# Tuning a helical minibinder against ENY2

The surface this binder covers is a long, largely hydrophobic stretch of helices, edged with charged side chains and ending in a loop. It belongs to transcription and mRNA export factor ENY2 from Strongyloidea. The 89-residue minibinder meets the loop end with its N-terminal segment and first two helices, while helix 3 runs along the rest. All structures and binding effects here are inferred by computation, not observed.

Target sequence: MNGIKTKEDLELEFSSSGEKERAKEVLVARLRKDGWVTEVKAMARRMIKERGVDNVNLEMLYEELKQPARRLVSEEAKKELYLIVRDWVAQRCDVEL

Starting binder: MAKKELKEFLSPEEKEIFDKALEIMNNGDLSPEEKDAIRTFLIKLLMDAFYGSPKGKKFIEEVVDEIFDEVLKEIFKAFFGEEFEEEEQ

Modelled complex:
Amino acid sequence: MNGIKTKEDLELEFSSSGEKERAKEVLVARLRKDGWVTEVKAMARRMIKERGVDNVNLEMLYEELKQPARRLVSEEAKKELYLIVRDWVAQRCDVEL
Amino acid sequence: MAKKELKEFLSPEEKEIFDKALEIMNNGDLSPEEKDAIRTFLIKLLMDAFYGSPKGKKFIEEVVDEIFDEVLKEIFKAFFGEEFEEEEQ
């Protein structure tokens, strides 16, 4: 049933099976639990205060907040996502050496 | 990546308030505390307008999507990159 699988085959199956959407819902729920959205908004508030209320535009918010927001993701949130993918891959990919 | 200013998310009435308050803050004879109070009000006004708008809601979703895609890519690389080439633990 499950023969040889490539990385691209598994990535496509992960997306098409709906598992990718489920994994994203888990990440969103964890980010919400960790208060991530509140912290990202606090970073935006600080940026506006430091630059001046009339000196910040949408491009600046996007360009300058993305990396710090990425760094705010907890190791626990990344671990939860890793475990979901690991368990799913283990079910689809039987590697013998 | 639009260069749309944040005050453009304000209603016409809110934008008028914003412009007047900004003028007062910059040109008025105010104490530091009074200036800080106006600045705090203006920041809150901008943030409520932006994040309450469809564009602001989409902004948060887009950042989450990019984070998810990057973390997922790293995870798949770990499963198929170095560990699949020669050795298995």

Swaps always name binder residues, and each round is compared with the current lead, initially the starting binder.

## Helix 3 and the N-terminal segment

Round 1 tries F59G, and the predicted effect is neutral. In helix 3, binder F59 lies against target L61, Y62 and L65, whereas glycine only grazes Y62. Binder Y51 also picks up target A44. The ring appears dispensable despite its hydrophobic contacts, but the starting binder remains the current lead.

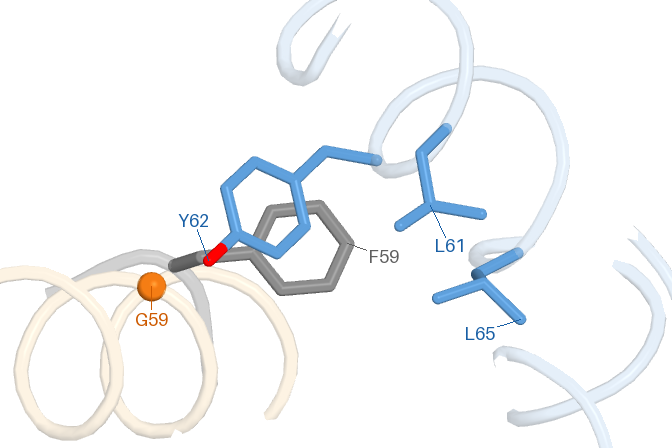
F59G beside target L61, Y62 and L65, with the old side chain gray, the new one orange and target residues blue. These views use one predicted model apiece and draw its polar contacts as dashes; the text goes by what most predictions agree on, which may be fewer bonds.

Round 2, A2F+K3N, comes out about level by the score. Both N-terminal positions start with only glancing contacts. Binder F2 now reaches target I48, V56, N57 and L58, and binder N3 meets target V53. However, binder L6 loses target I48 and binder F18 loses target V53, so the newcomers may simply displace existing partners. Neither swap is kept.

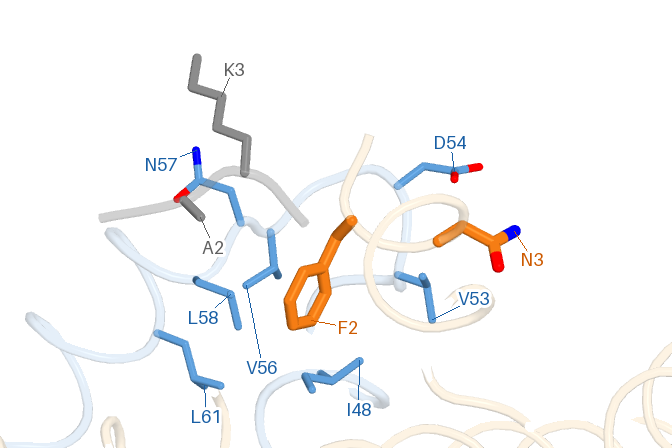
A2F+K3N near target I48, V53, V56, N57 and L58, with the old binder laid onto the new pose.

For V63A+F68D in round 3, the predicted effect is strongly negative. Binder V63 normally touches target W36, while binder F68 sits among target K20, A23, K24, L27 and L81. The variant cannot be placed reliably on the target. Putting a carboxylate where a ring covers leucines is probably costly, though shrinking V63 may contribute too.

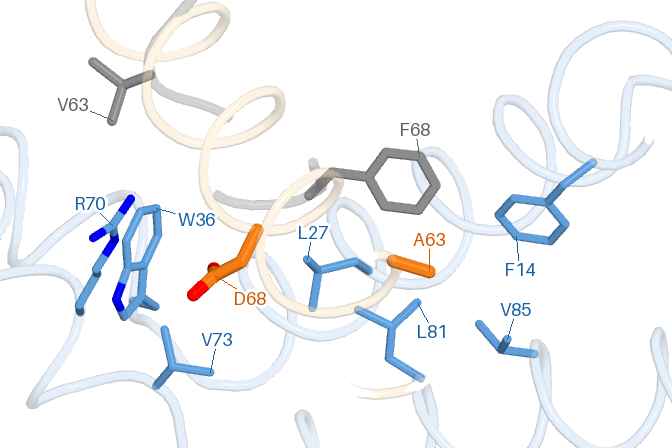
V63A+F68D with target residues including L27, W36, V73 and L81.

Round 4 brings E5N+F76Y, which is superior by the score. Binder E5 only brushes target V56 and N57, but asparagine hydrogen bonds to the backbone of target D54. Next door, binder L6 gains a backbone hydrogen bond with target V56, suggesting closer pairing of the two loops. In helix 3, Y76 keeps target K7, L10 and E11 and hydrogen bonds to E11, but gives up target F14 and V85. The two effects cannot be separated, and both swaps enter the current lead.

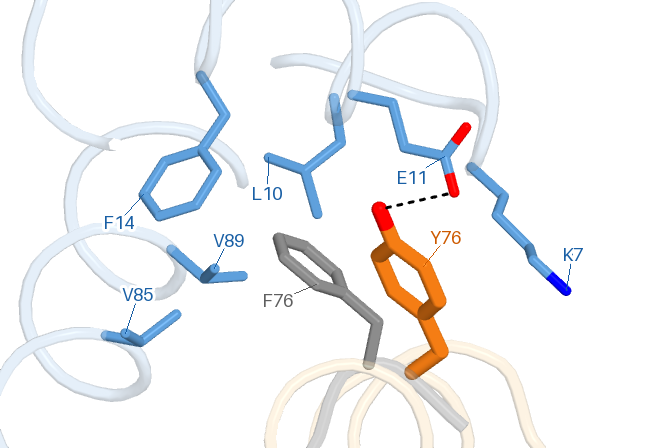
F76Y among target K7, L10, E11, F14, V85 and V89.

Round 5 combines L6Y+I43L+V71W+F79M and is far inferior by the score. Binder Y6 touches target I48 and N57 but lacks leucine's backbone bond to target V56. Binder L43 loses target R45, binder W71 spreads onto target V73 and K78, and binder M79 lies on target V85, R86 and V89. The binder changes position, and its K4 and N5 also lose their bonds to the target backbone. Bulkier rings may disturb the loop pairing, but no single swap can be blamed.

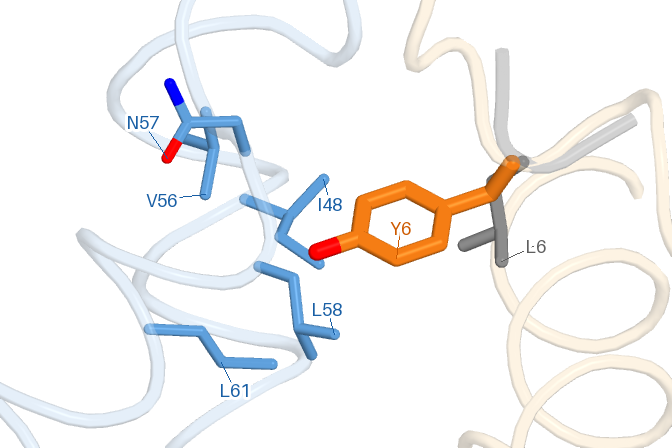
L6Y near target I48, V56, N57, L58 and L61, with the old binder laid onto the new pose.

## The central helices and their flanks

Round 6 tests K7E+M25L+F50D+E62R, with a large negative predicted effect. In the current lead, binder K7 forms a salt bridge with target D54, and binder E62 bonds to target Y62 and K66. Binder F50 covers target L58, L61, Y62 and L65, while binder M25 skims target V53. No dependable complex emerges for the variant. An aspartate facing leucines and a glutamate facing target D54 are both plausible causes.

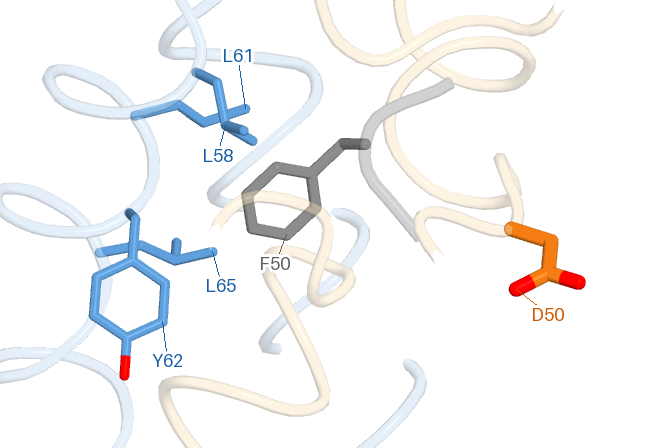
F50D beside target L58, L61, Y62 and L65, with the variant laid onto the earlier design's pose.

With F59G+E62K+Y76F+F79L in round 7, the predicted effect is positive. Glycine gives up the ring's contacts at position 59, and binder K62 rests against target Y62 without glutamate's polar bonds. Binder F76 trades the hydrogen bond to target E11 for renewed contact with target F14 and V85. Binder L79 keeps target R86 and V89, exchanging target A90, C93 and V95 for Y82 and V85. Better seating of this end of helix 3 could explain the gain, though credit is shared. All four swaps carry forward.

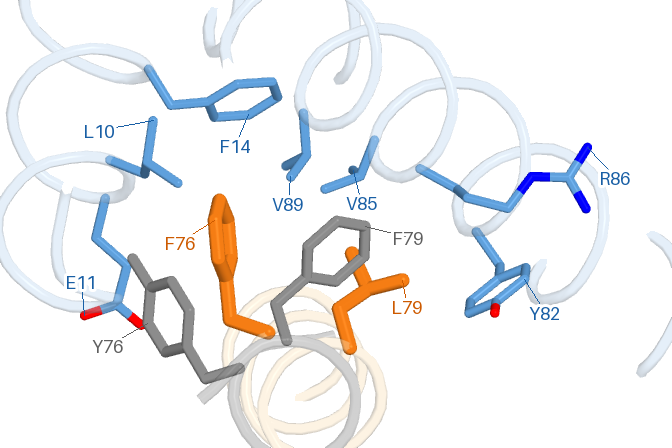
Y76F+F79L against target L10, E11, F14, Y82, V85, R86 and V89.

Round 8 makes the single swap G59F, which is inferior by the score. Where glycine has no lasting partner, the ring contacts target L58, L61, Y62 and L65. Meanwhile, binder L6 loses target L61 and binder Y51 loses target A44. Read alongside round 1, this suggests that the ring competes with its neighbours, offering no net benefit in one background and imposing a cost in another. Glycine stays.

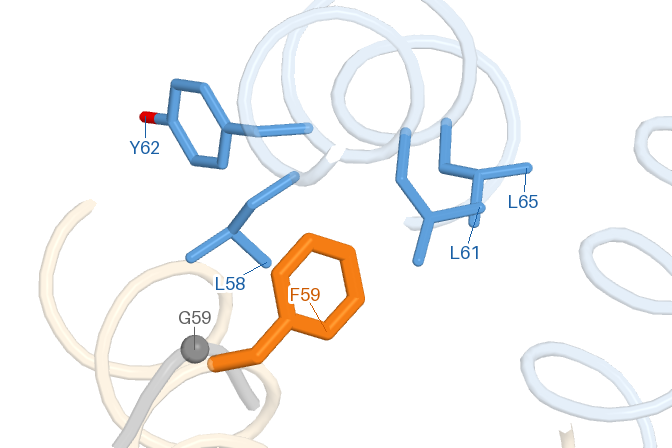
G59F facing target L58, L61, Y62 and L65.

In round 9, F18L has a strongly negative predicted effect. From helix 1, binder F18 reaches V53 and D54 in the target's loop, and leucine holds neither. Since this swap stands alone, the loss belongs to position 18. Hydrophobicity seems insufficient here without the ring's reach or shape.

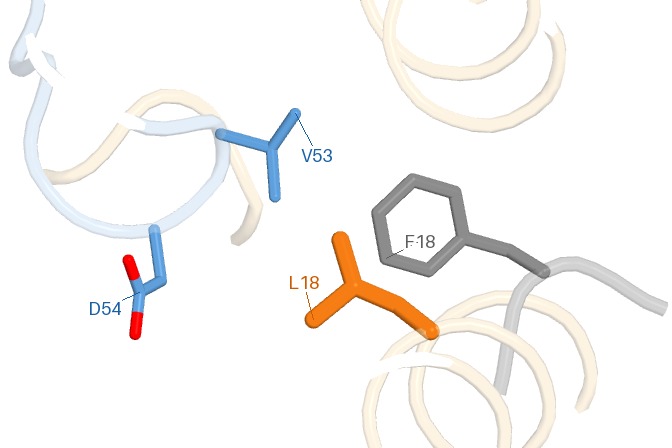
F18L next to target V53 and D54.

Round 10, F9Q+L72P+F84L+E87S, is far inferior by the score. Beforehand, binder F9 touches target L58 and binder L72 touches target F14 and K20, while the binder's tail residues F84 and E87 have no regular partners. The variant's placement is too uncertain to read contacts from. Proline lacks the backbone NH that a helix uses for hydrogen bonding, making L72P the main suspect, although it is not tested alone.

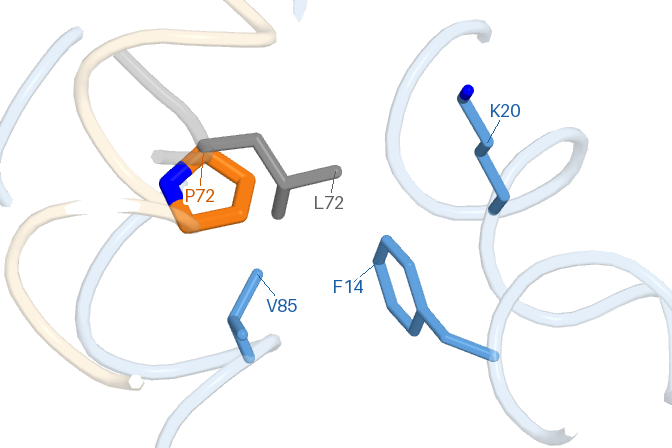
L72P near target F14, K20 and V85.

## Helix 2 and the two ends of the interface

Round 11 tries M47I, and the score is essentially unchanged. Either side chain reaches from helix 2 to target K41, A44, R45 and I48, so this patch seems to accept both shapes. Binder T40 gains a hydrogen bond to target K49, while binder N5 and L6 lose theirs to the target's loop. The current lead keeps methionine.

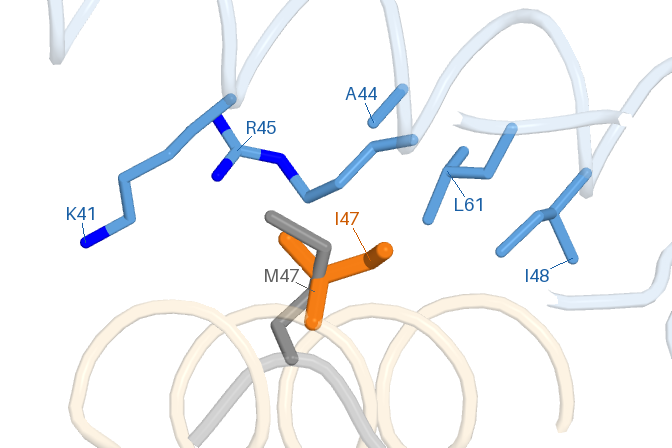
M47I against target K41, A44, R45, I48 and L61.

The predicted effect of L6K+L22K+V71Q+F80N in round 12 is heavily negative. Binder position 6 lets go of target I48, V56 and L61, position 71 leaves target L81, and position 80 leaves target K7, L10 and V89. The binder settles differently, with its residue 22 moving from target D54 to target C93 and D94. Making all these hydrophobic residues polar probably removes what holds the original arrangement together.

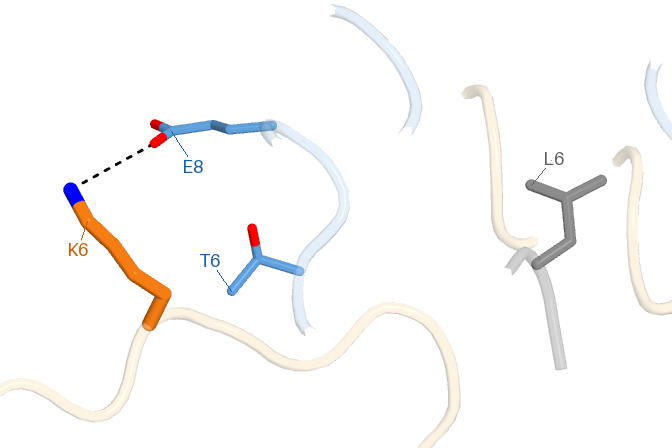
L6K with target T6 and E8, with the old binder laid onto the new pose.

Round 13 introduces N5E+L72F+F76L+L79Y and proves far inferior by the score. Binder E5 loses the bond to the backbone of target D54. Binder F72 leaves target K20 and spreads over target L10, E11, F14, V85, W88 and V89. Binder L76 loses target F14 and V85, and binder Y79 moves toward target A90 and C93. Redistributing bulk along helix 3 may spoil its fit, though the loop swap could also matter.

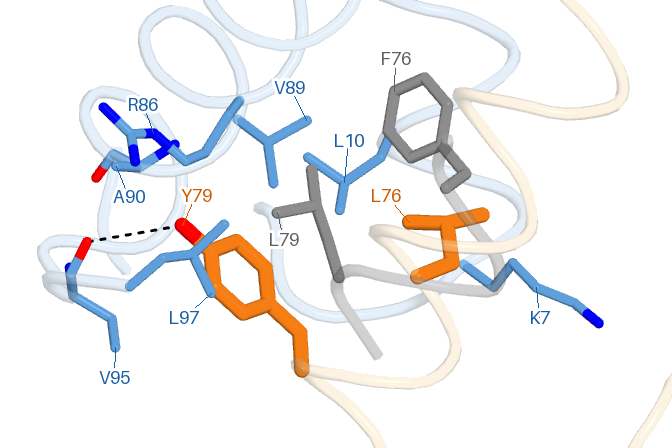
F76L+L79Y among target residues including K7, L10, R86, V89 and A90.

Round 14 tests N5K, whose predicted effect is negligible. Lysine retains the hydrogen bond to the backbone of target D54 and adds a salt bridge to its side chain. Exposed ion pairs often yield little because water already solvates both partners, which may be the case here. Asparagine stays.

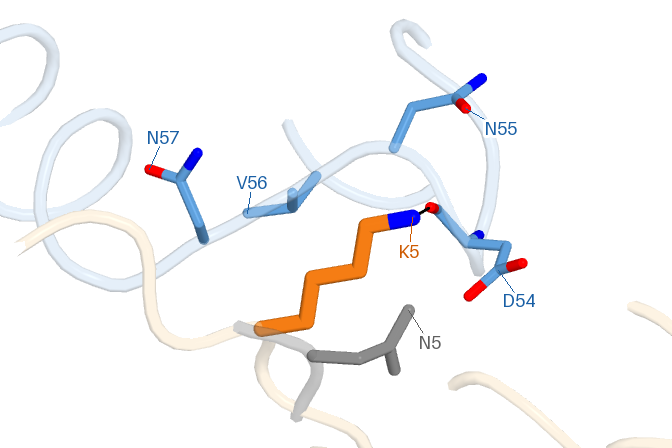
N5K beside target D54, N55, V56 and N57.

For L42V in round 15, the predicted effect is negative. In helix 2, binder L42 rests on target V53, which the shorter valine hardly reaches. Binder N5 and L6 also lose their hydrogen bonds to the target's loop. Those bonds disappear without penalty in round 11, so the poorer cover of target V53 is the likelier explanation.

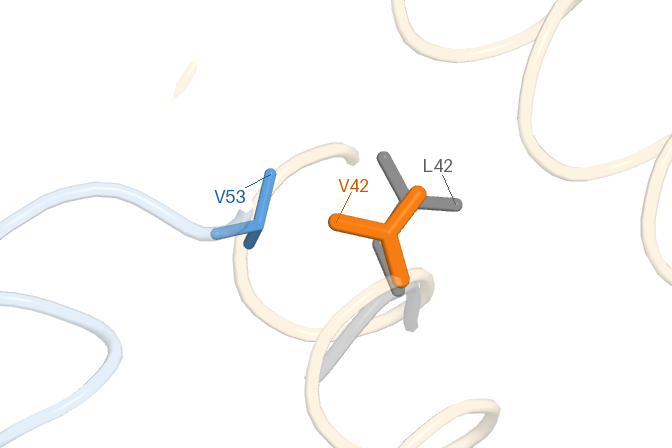
L42V opposite target V53.

Round 16 tries F50Y, and it is superior by the score. Both rings lie against target L58 and L61, and the only other change is that binder L6 loses target L61. The contacts do not explain the gain, as no hydrogen bond from the new hydroxyl to the target appears. Y50 joins the current lead.

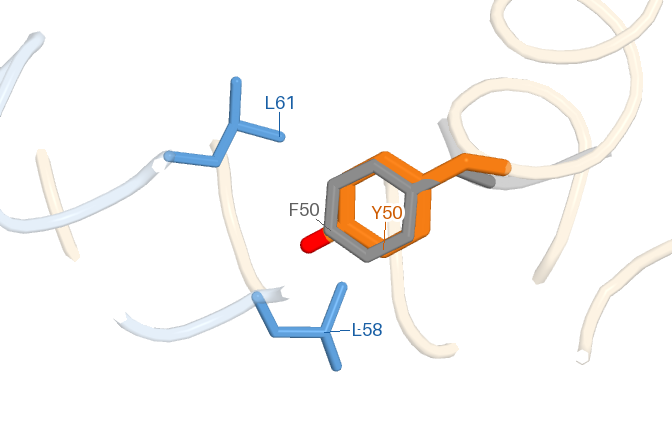
F50Y against target L58 and L61.

## The interface as a whole

The best design is the one from round 16, differing from the start by E5N+F50Y+F59G+E62K+F79L. It is far superior to the starting binder by the score, and its interface is modelled with confidence.

Final binder: MAKKNLKEFLSPEEKEIFDKALEIMNNGDLSPEEKDAIRTFLIKLLMDAYYGSPKGKKGIEKVVDEIFDEVLKEIFKALFGEEFEEEEQ

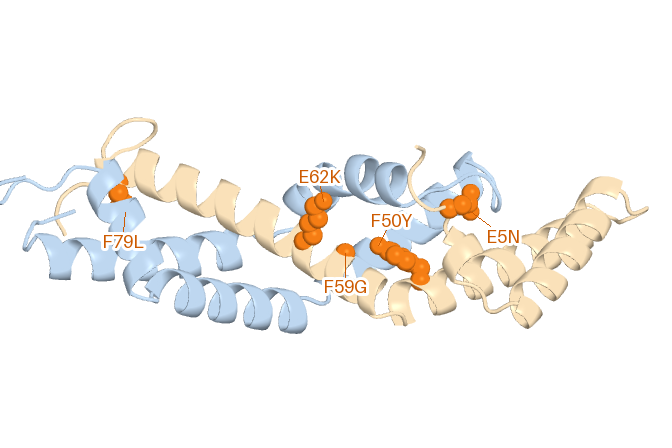
The whole final complex, with the target pale blue, the binder pale orange and side chains that differ from the start as orange spheres.

Around target V53, the predictions favor hydrophobic side chains with enough reach: binder F18 and L42, each supported by a single swap. Nearby, they favor binder L6 paired with the target's loop, and either asparagine or lysine at binder position 5.

In the middle, they favor tyrosine at binder position 50 over target L58 and L61, and accept methionine or isoleucine at 47. Glycine at binder position 59 matches or beats phenylalanine.

Along helix 3, the favored designs carry binder F68, L72, F76, L79 and F80 against the target's nonpolar surface, flanked by salt bridges from binder D65, D69 and E70. This pattern is less certain, since the hydrophobic positions change only in combinations and those acids are never varied.

For predicted binding, avoid shortening binder residues 18 and 42. Be wary, too, of combinations that put charged or small polar groups on the hydrophobic face, add bulky rings at binder positions 6, 71 or 72, or place proline inside helix 3.